Mutational analysis of a minibinder against a clostridial hemerythrin-like protein

A protein surface that mixes aliphatic side chains with amides and charges makes competing demands on a binder. Nonpolar groups favor being covered, whereas polar groups give up their water at a cost unless they receive a suitable partner. The largely helical site considered here, on a hemerythrin-like metal-binding protein from Clostridium, poses this problem to a helical minibinder of 72 residues.

Target sequence: MSLRWDDKLLIGVENVDKQHKELFNYLDKFLSAVKEGKGKQEIENALNFLEDYTIKHFHDEEEIQKRYRYPRMNEQCKQHEAFKKELKDLRSGFEDIGASVLLALNVQNKMVNWVKNHISTLDRDLGEYIKNKK

Starting binder sequence: MTALEEFLEEMGDNKDLVAEAVQAYIDDVRENPDKRKARYNRRLLFALLRDIRGDIEEDYEEFLRNYAKELQ

Computed backbone of the complex, before any changes:
């Protein structure tokens, strides 16, 4: 079961759209590694890449929000912190009991739905705000 | 059609995800796993089911437990 990018998730800001596609790519790589029974180190490496990229993406997006003085910045930050917490909980579960297909399926459901909802609501609003500000 | 099959049909677009999760849980039970891991995996299954169907409060957890026992 692999993730698929959906073009309905495009918000019209090229750098953000590229980063959203890469976020899906890193999620898919982590989930695939678990489901394919890769070794613990390989799964942890995929989790490291996902975590590192998430931090980079949220930082870059928050810098865009500051540049344009996006009025819903606090709401965006709260959603970004919630997703970082989900990743932290994922790592804790992985370190405690190891990888399992159920862990991967839970992550797929929660994180994919979160990302799709976040993109379709707040990130789309940000894109429209930037368009109107110019 | 079995009760499980009827439940899966009610999942709509999530049918395949739920079927995979239930099968993964059954496989974990059959492999006689670490009890701590088994307990954690059971929690993961029901967390996933509640995320998908917020209305799964009417003894559906008991149904899945009984179904898993029948497959053993």
């Amino acid at each position: 079961m692999s993730l698929r990018w959906d073009d309905k998730l495009l918000i019209g800001v090229e750098n953000v759209d590229k980063q959203h596609k890469e976020l899906f790519n890193y999620l898919d790589k982590f989930l695939s590694a678990v489901k394919e029974g890769k070794g613990k180190q390989e799964i942890e490496n995929a989790l490291n890449f996902l975590e590192d990229y998430t931090i980079k993406h949220f930082h870059d997006e928050e810098e865009i929000q500051k540049r344009y003085r996006y009025p819903r910045m606090n709401e965006q930050c709260k959603q970004h912190e919630a997703f970082k917490k989900e990743l932290k909980d994922l790592r804790s579960g992985f370190e405690d009991i190891g990888a399992s297909v159920l862990l991967a399926l839970n992550v797929q459901n929660k994180m994919v739905n979160w990302v799709k909802n976040h993109i379709s609501t707040l990130d789309r609003d940000l894109g429209e705000y930037i368009k109107n500000k110019k | 059609m079995t009760a499980l099959e009827e439940f899966l049909e009610e999942m709509g677009d999530n049918k395949d995800l739920v079927a995979e999760a239930v099968q993964a849980y059954i496989d974990d039970v059959r492999e006689n796993p670490d009890k701590r891991k088994a307990r954690y995996n059971r929690r993961l299954l029901f967390a996933l089911l509640r995320d998908i169907r917020g209305d799964i409060e009417e003894d559906y957890e008991e149904f899945l437990r009984n179904y898993a026992k029948e497959l053993q």

All structures and binding outcomes described here come from computation, and none has been measured. Each mutant is made from and compared with the template, meaning the best design so far. Mutations are always in the binder, and target residues are identified as such.

The first mutant carries L17F, in helix 1, and predicted binding is essentially unchanged. L17 rests against target L105 and N109, and the phenylalanine keeps these neighbors while also reaching target M1. The longer reach brings no evident advantage, so the starting design remains the template.

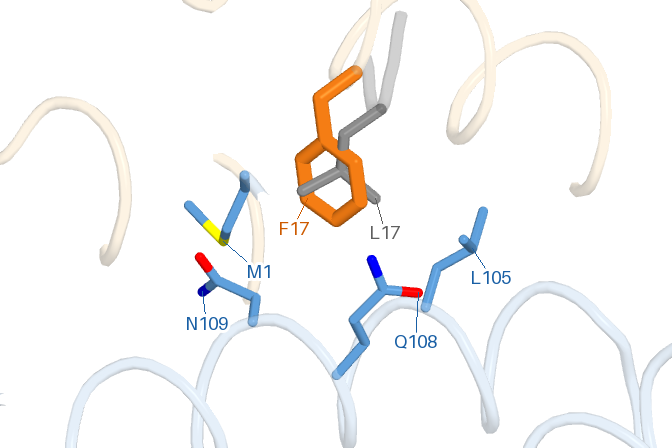
L17F with target M1, L105, Q108 and N109, showing the old side chain in gray, the new one in orange and target residues in blue. Each close-up shows one of several predicted models, with close polar atoms joined by dashes; a bond that most other predictions lack is treated as absent in the text.

A47S, in helix 2, is computed to be favorable. The alanine only grazes target N106, and the serine lightly meets both N106 and K110 of the target. A small hydroxyl group may suit these polar neighbors, although such faint contacts do not establish the cause. This mutant becomes the template.

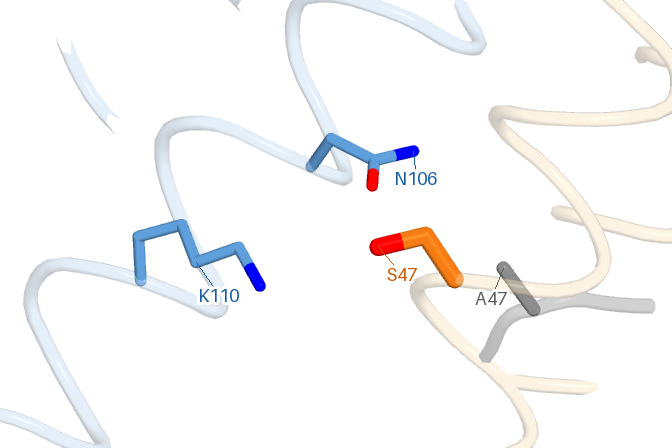
A47S beside target N106 and K110.

With E6K, a charge reversal in helix 1, predicted binding stays about the same. Neither glutamate nor lysine makes a lasting contact with the target, which is consistent with the indifference to charge. The mutation is set aside.

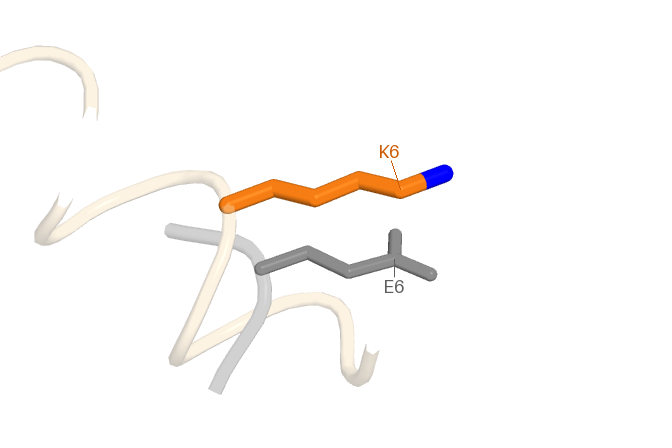
E6K, with no target residue near enough to be drawn.

Combining A21N in helix 1 with K37L in helix 2 greatly reduces predicted binding. In the template, A21 brushes target L102 and L105, and K37 lies against target I97; the mutant cannot be placed reliably on the target. An amide may fit poorly beside the leucines, or the branched L37 may fail to replace the flexible lysine chain, but the effects cannot be separated.

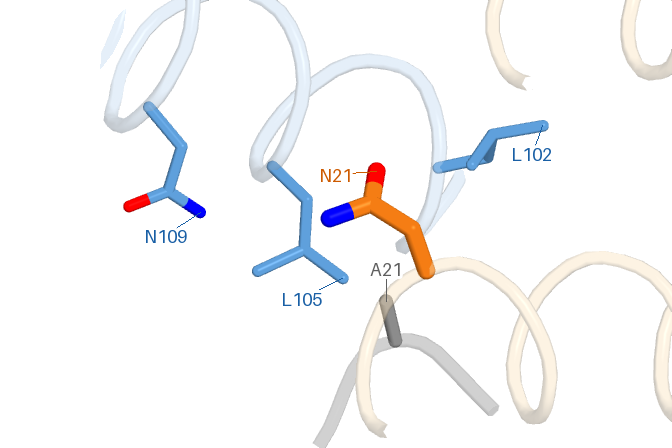
A21N near target L102, L105 and N109.

The helix 2 pair L44S and L45Q is computed to be strongly unfavorable. L44 sits against target L102, L103 and N106 and has a backbone hydrogen bond to that asparagine, while L45 lightly touches target L102. No dependable complex emerges for the mutant. Replacing both leucines with polar residues plausibly removes the nonpolar surface that covers the target's leucines.

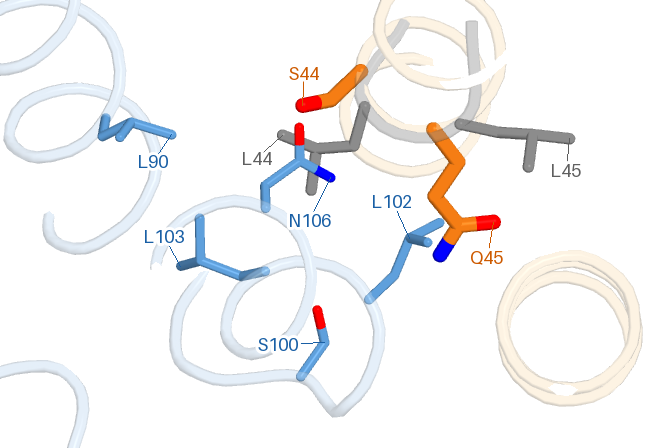
L44S and L45Q laid onto the earlier design's pose, with target L90, S100, L102, L103 and N106.

Predicted binding is reduced by L48F, in helix 2. Leucine and phenylalanine both contact target L105, N106 and N109, so no lost partner explains the result. The rigid ring may simply fit this space less well, and leucine is retained.

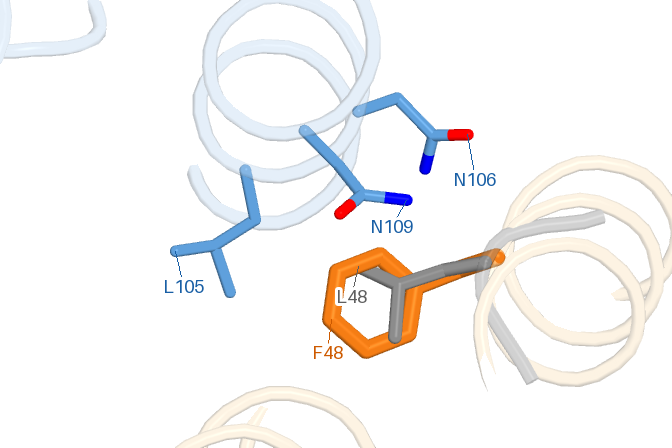
L48F against target L105, N106 and N109.

A24L, in helix 1, is computed to be unfavorable. Either side chain meets target V101, and the mutant even gains a salt bridge from E20 to target K35 and a hydrogen bond from S47 to target K110. The larger residue may shift the binder at a cost that these polar contacts do not repay. Alanine stays.

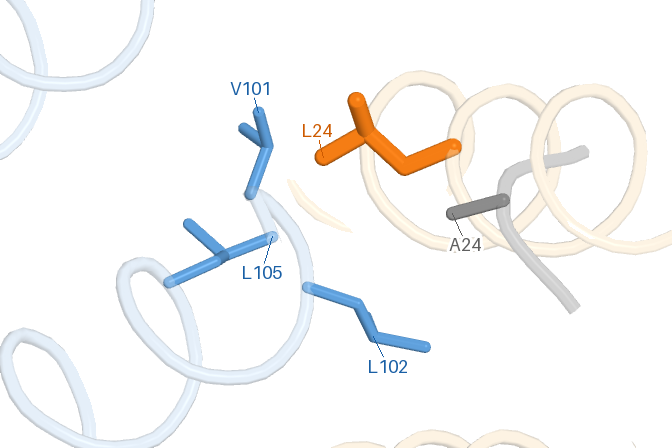
A24L with target V101, L102 and L105.

For A38V, in helix 2, predicted binding is improved. Neither residue has a persistent target contact, and elsewhere L48 loses touch with target L105, so the contacts do not explain the gain. An indirect effect on how the binder's helices sit together is possible. V38 joins S47 in the template.

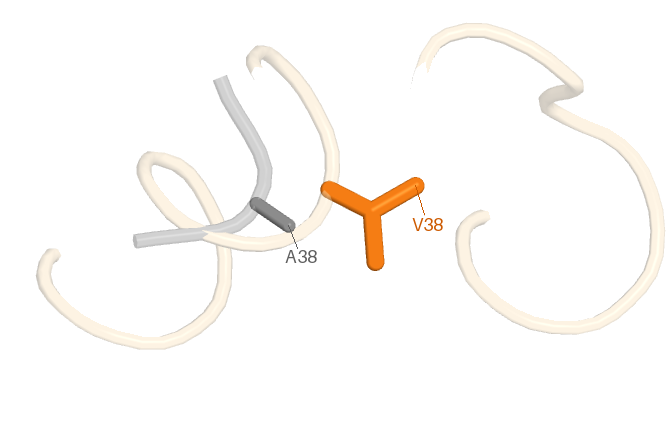
A38V, with no target residue within drawing range.

When L17F is paired with R36K, in helix 2, predicted binding is reduced. F17 keeps the leucine's contacts with target L105 and N109, but K36 does not reproduce the arginine's salt bridge to target D96. The hydrogen bond from N41 to target S100 also disappears, although Y25 gains contact with target L102 and L48 with target L105. Because L17F alone is neutral in the starting design, R36K is the likelier cause: lysine preserves the charge but lacks the reach and hydrogen-bonding geometry of arginine. Neither mutation is kept.

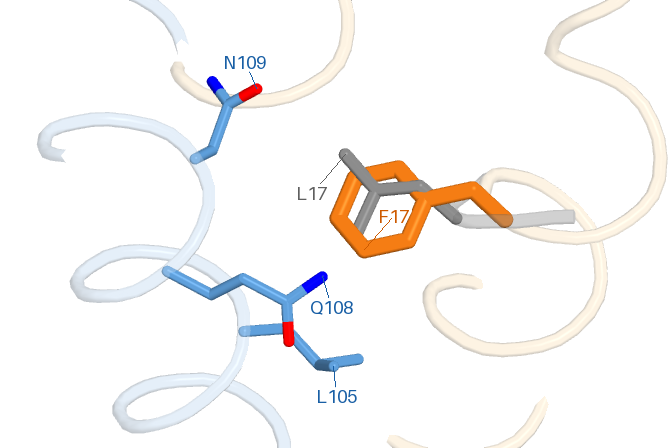
L17F beside target L105, Q108 and N109.

A21L together with L45V is computed to be highly unfavorable. The template has A21 just touching target L102 and L105, with L45 against target L102, whereas the mutant has no trustworthy bound arrangement. Leucine could crowd position 21, and valine is shorter and less suited to a helix than the leucine it replaces. Either or both may be responsible.

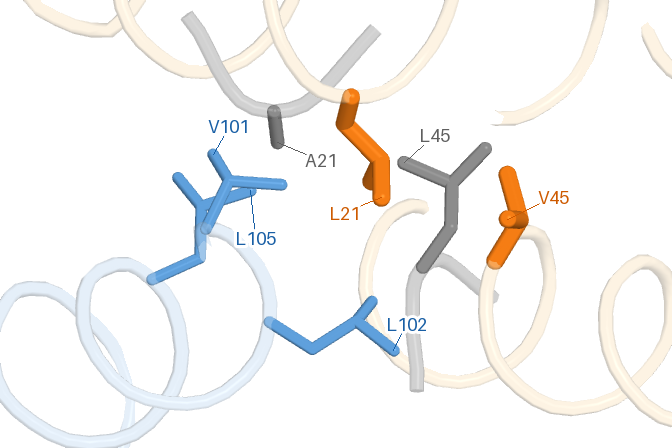
A21L and L45V with target V101, L102 and L105.

The single mutation A21I sharply reduces predicted binding. Of the alanine's faint contacts with target L102 and L105, isoleucine keeps only the former. L17 parts from target L105 and N109, and L45 from target L102, while Y25 gains target L102 and L48 gains target L105 and N106. This rearrangement suggests that position 21 has little room for more than a methyl group, a reading that also fits the mutants containing A21N and A21L.

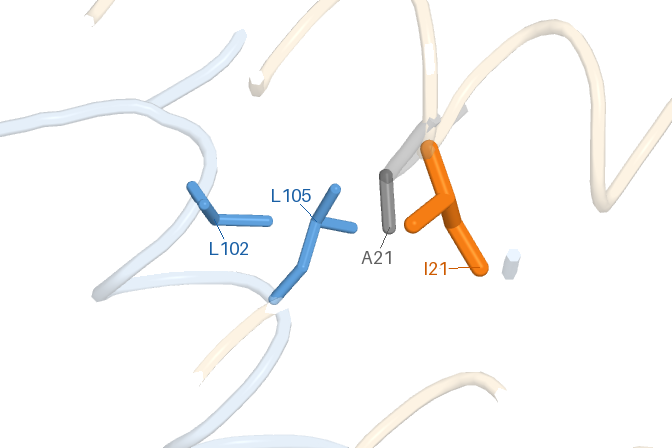
A21I next to target L102 and L105.

N41W, in helix 2, is computed to be unfavorable. The asparagine hydrogen-bonds to target S100 and lies against target L102, and tryptophan exchanges these partners for target I97. Y25 gains contact with target L102 and S47 a hydrogen bond to target K110, but these do not compensate. A compact amide probably fits better beside the target's loop serine than a bulky indole does, and N41 is retained.

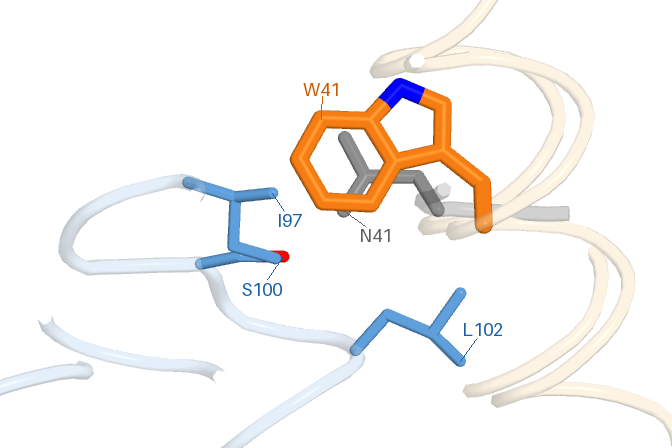
N41W among target I97, S100 and L102.

With E20Y in helix 1 and Y40I in helix 2, predicted binding is greatly reduced. In the template, E20 leans on target L105 and Y40 covers target G93 and I97; the mutant's placement is uncertain. Glycine leaves a shallow spot on a helix that a ring may fill better than isoleucine can, but the contribution of Y40I is not isolated.

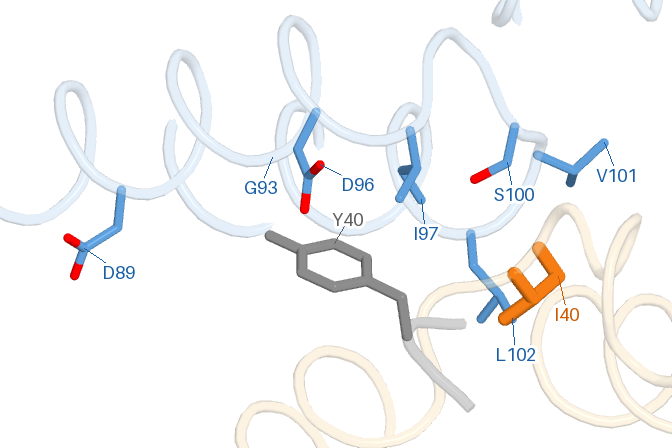
Y40I laid onto the earlier design's pose, with nearby target residues including D89, G93, D96 and I97.

The triple mutant E20Q, L45V and D51N is computed to be strongly unfavorable. Before mutation, E20 contacts target L105, L45 contacts target L102, and D51, in helix 2, forms a hydrogen bond to target N109 and a salt bridge to target K110. Afterward, no reliable complex is obtained. Asparagine cannot supply the charge for that bridge, and valine may fall short of the target's leucine, though no single cause can be assigned.

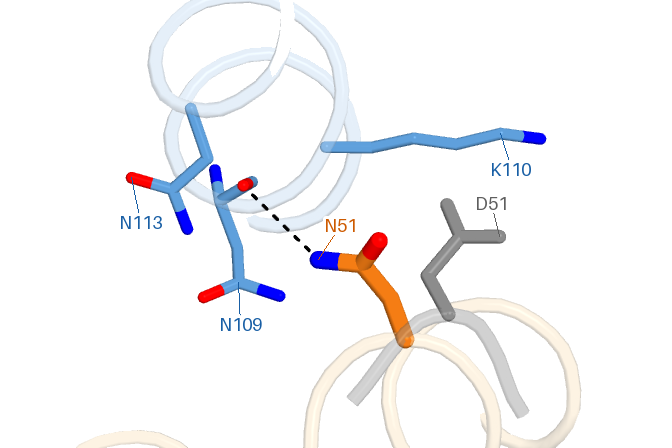
D51N with target N109, K110 and N113.

E20W leaves predicted binding effectively unchanged. Tryptophan maintains the glutamate's contact with target L105 and extends to target V34. Position 20 thus appears to tolerate both bulk and loss of charge, which points toward the accompanying mutations as the problem in the E20Y and E20Q mutants. The template still carries only A47S and A38V.

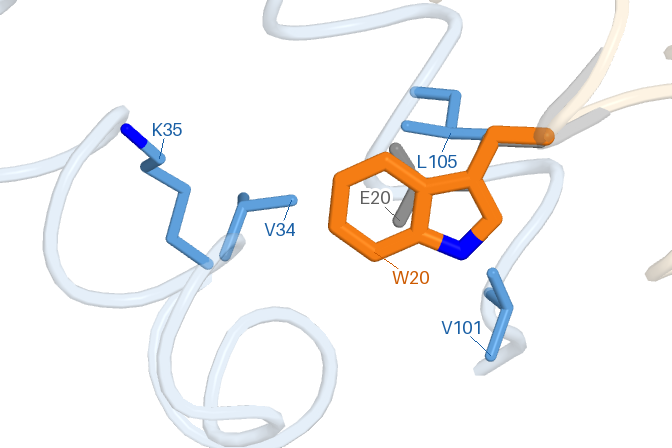
E20W near target V34, K35, V101 and L105.

E6K, combined with D55Q and N66D in helix 2, improves predicted binding. Positions 6 and 66 have no lasting target contact before or after. D55 has none either, but Q55 lies along target K116 and hydrogen-bonds to target N117, while D59 gains a salt bridge to target K116. Y25 also meets target L102, whereas L17 leaves target L105 and N109, and N41 loses its bond to target S100. The new polar contacts make D55Q a plausible contributor, but it is not tested alone. All three mutations enter the template.

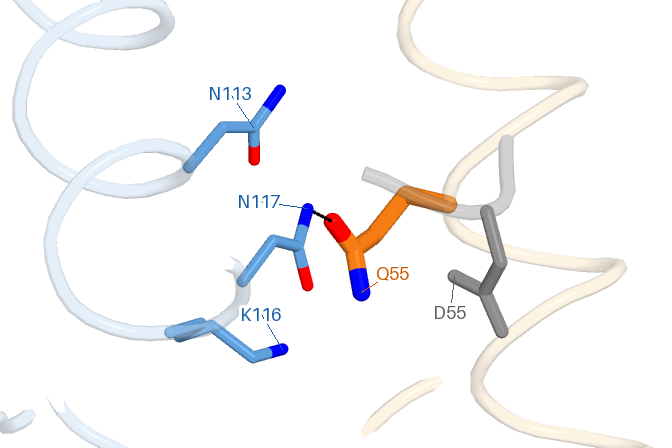
D55Q with target N113, K116 and N117, the old binder being laid onto the new pose.

A mutant bearing A24L, R36D and Q55S is computed to be very unfavorable. In the template, A24 meets target V101, R36 pairs with target D96 and touches target I97, and Q55 engages target K116 and N117. The mutant has no well-defined binding mode. A24L is already unfavorable alone in an earlier template, D36 would face a like charge, and S55 may be too short to reach its partners, so all three could contribute.

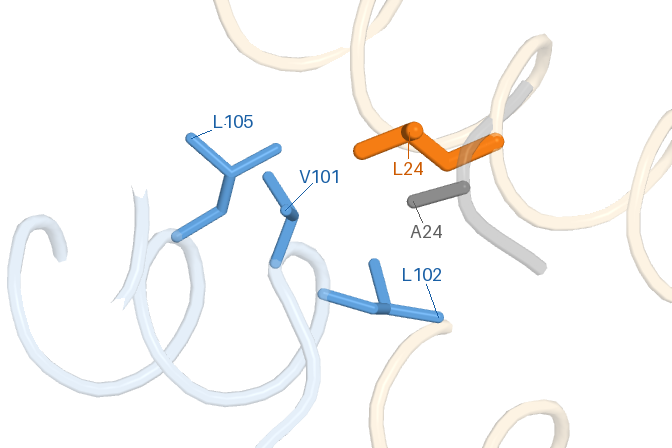
A24L beside target V101, L102 and L105.

For Q55R, E58P and D59E, clustered in helix 2, predicted binding is reduced. Q55 and E58 hydrogen-bond to target N117, Q55 also touches target K116, and D59 forms a salt bridge with that lysine; none of the replacements holds a target contact. Elsewhere, Y25 loses target L102 and R36 loses target I97, while N41 regains target S100 and L102, and L44 gains contact with target N106. Proline may distort the helix, or the longer side chains may be misaligned. The template is kept.

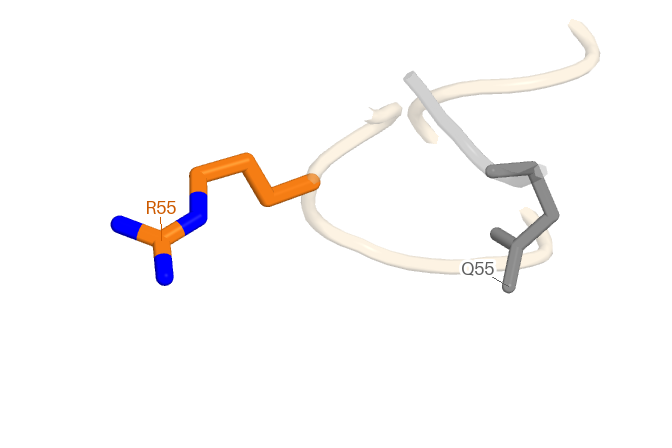
Q55R, with the old binder laid onto the new pose and no target residue close enough to be drawn.

Q23E with D28F, both in helix 1, is computed to be favorable. Position 23 makes no sustained target contact in either form. D28 only skims target S100, V101 and L102, whereas F28 settles against target S100, and the hydrogen bond from N41 to that serine returns. Replacing a carboxylate beside a largely nonpolar patch may lower the cost of excluding water, although a contribution from Q23E cannot be ruled out. Both mutations are kept.

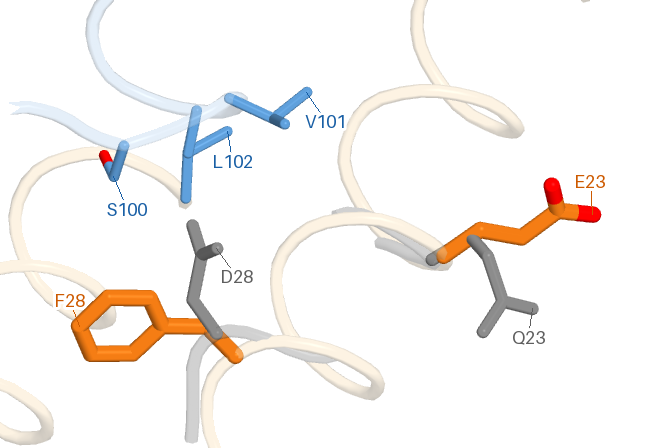
D28F and Q23E with target S100, V101 and L102.

This last mutant is the best design overall. It carries E6K, Q23E, D28F, A38V, A47S, D55Q and N66D, its interface is modelled with confidence, and its predicted binding is greatly improved over that of the starting design.

Final binder sequence: MTALEKFLEEMGDNKDLVAEAVEAYIDFVRENPDKRKVRYNRRLLFSLLRDIRGQIEEDYEEFLRDYAKELQ

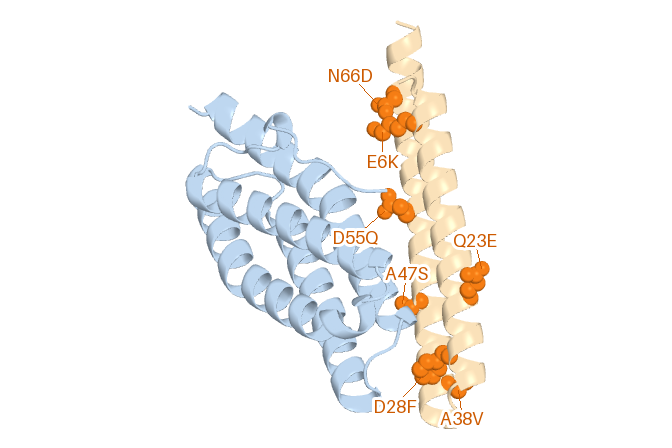
The whole final complex, with the target in pale blue, the binder in pale orange and side chains that differ from the start as orange spheres.

The predictions favor a binder that covers the target's nonpolar patch with closely fitted side chains. In the final design, aromatic Y40 lies over target G93 and I97, with the chains of R36 and K37 against the same isoleucine. L44 covers target L102 and L103, Y25 meets target L102, and A24 meets target V101. Alanine is preferred at positions 21 and 24, and leucine over phenylalanine at 48, beside target N109. The case for Y40, L44 and L45 rests on combined mutations and is less certain.

Around this patch, the predictions favor matched polar partners: R36 for target D96, N41 for target S100, D51 for target K110, E10 and D59 for target K116, and Q55 and E58 for target N117. They also favor serine at 47, valine at 38 for reasons the contacts do not reveal, and F28 beside target S100 when introduced with E23.

The changes to avoid, on these predictions, are added bulk at positions 21, 24, 41 and 48 and, more tentatively, polar or shorter residues at 44 and 45, replacement of R36, Y40 or D51, and proline within helix 2. Larger aromatic residues at 17 or 20 reach more of the target without improving predicted binding, so an added contact is not in itself evidence of a better design.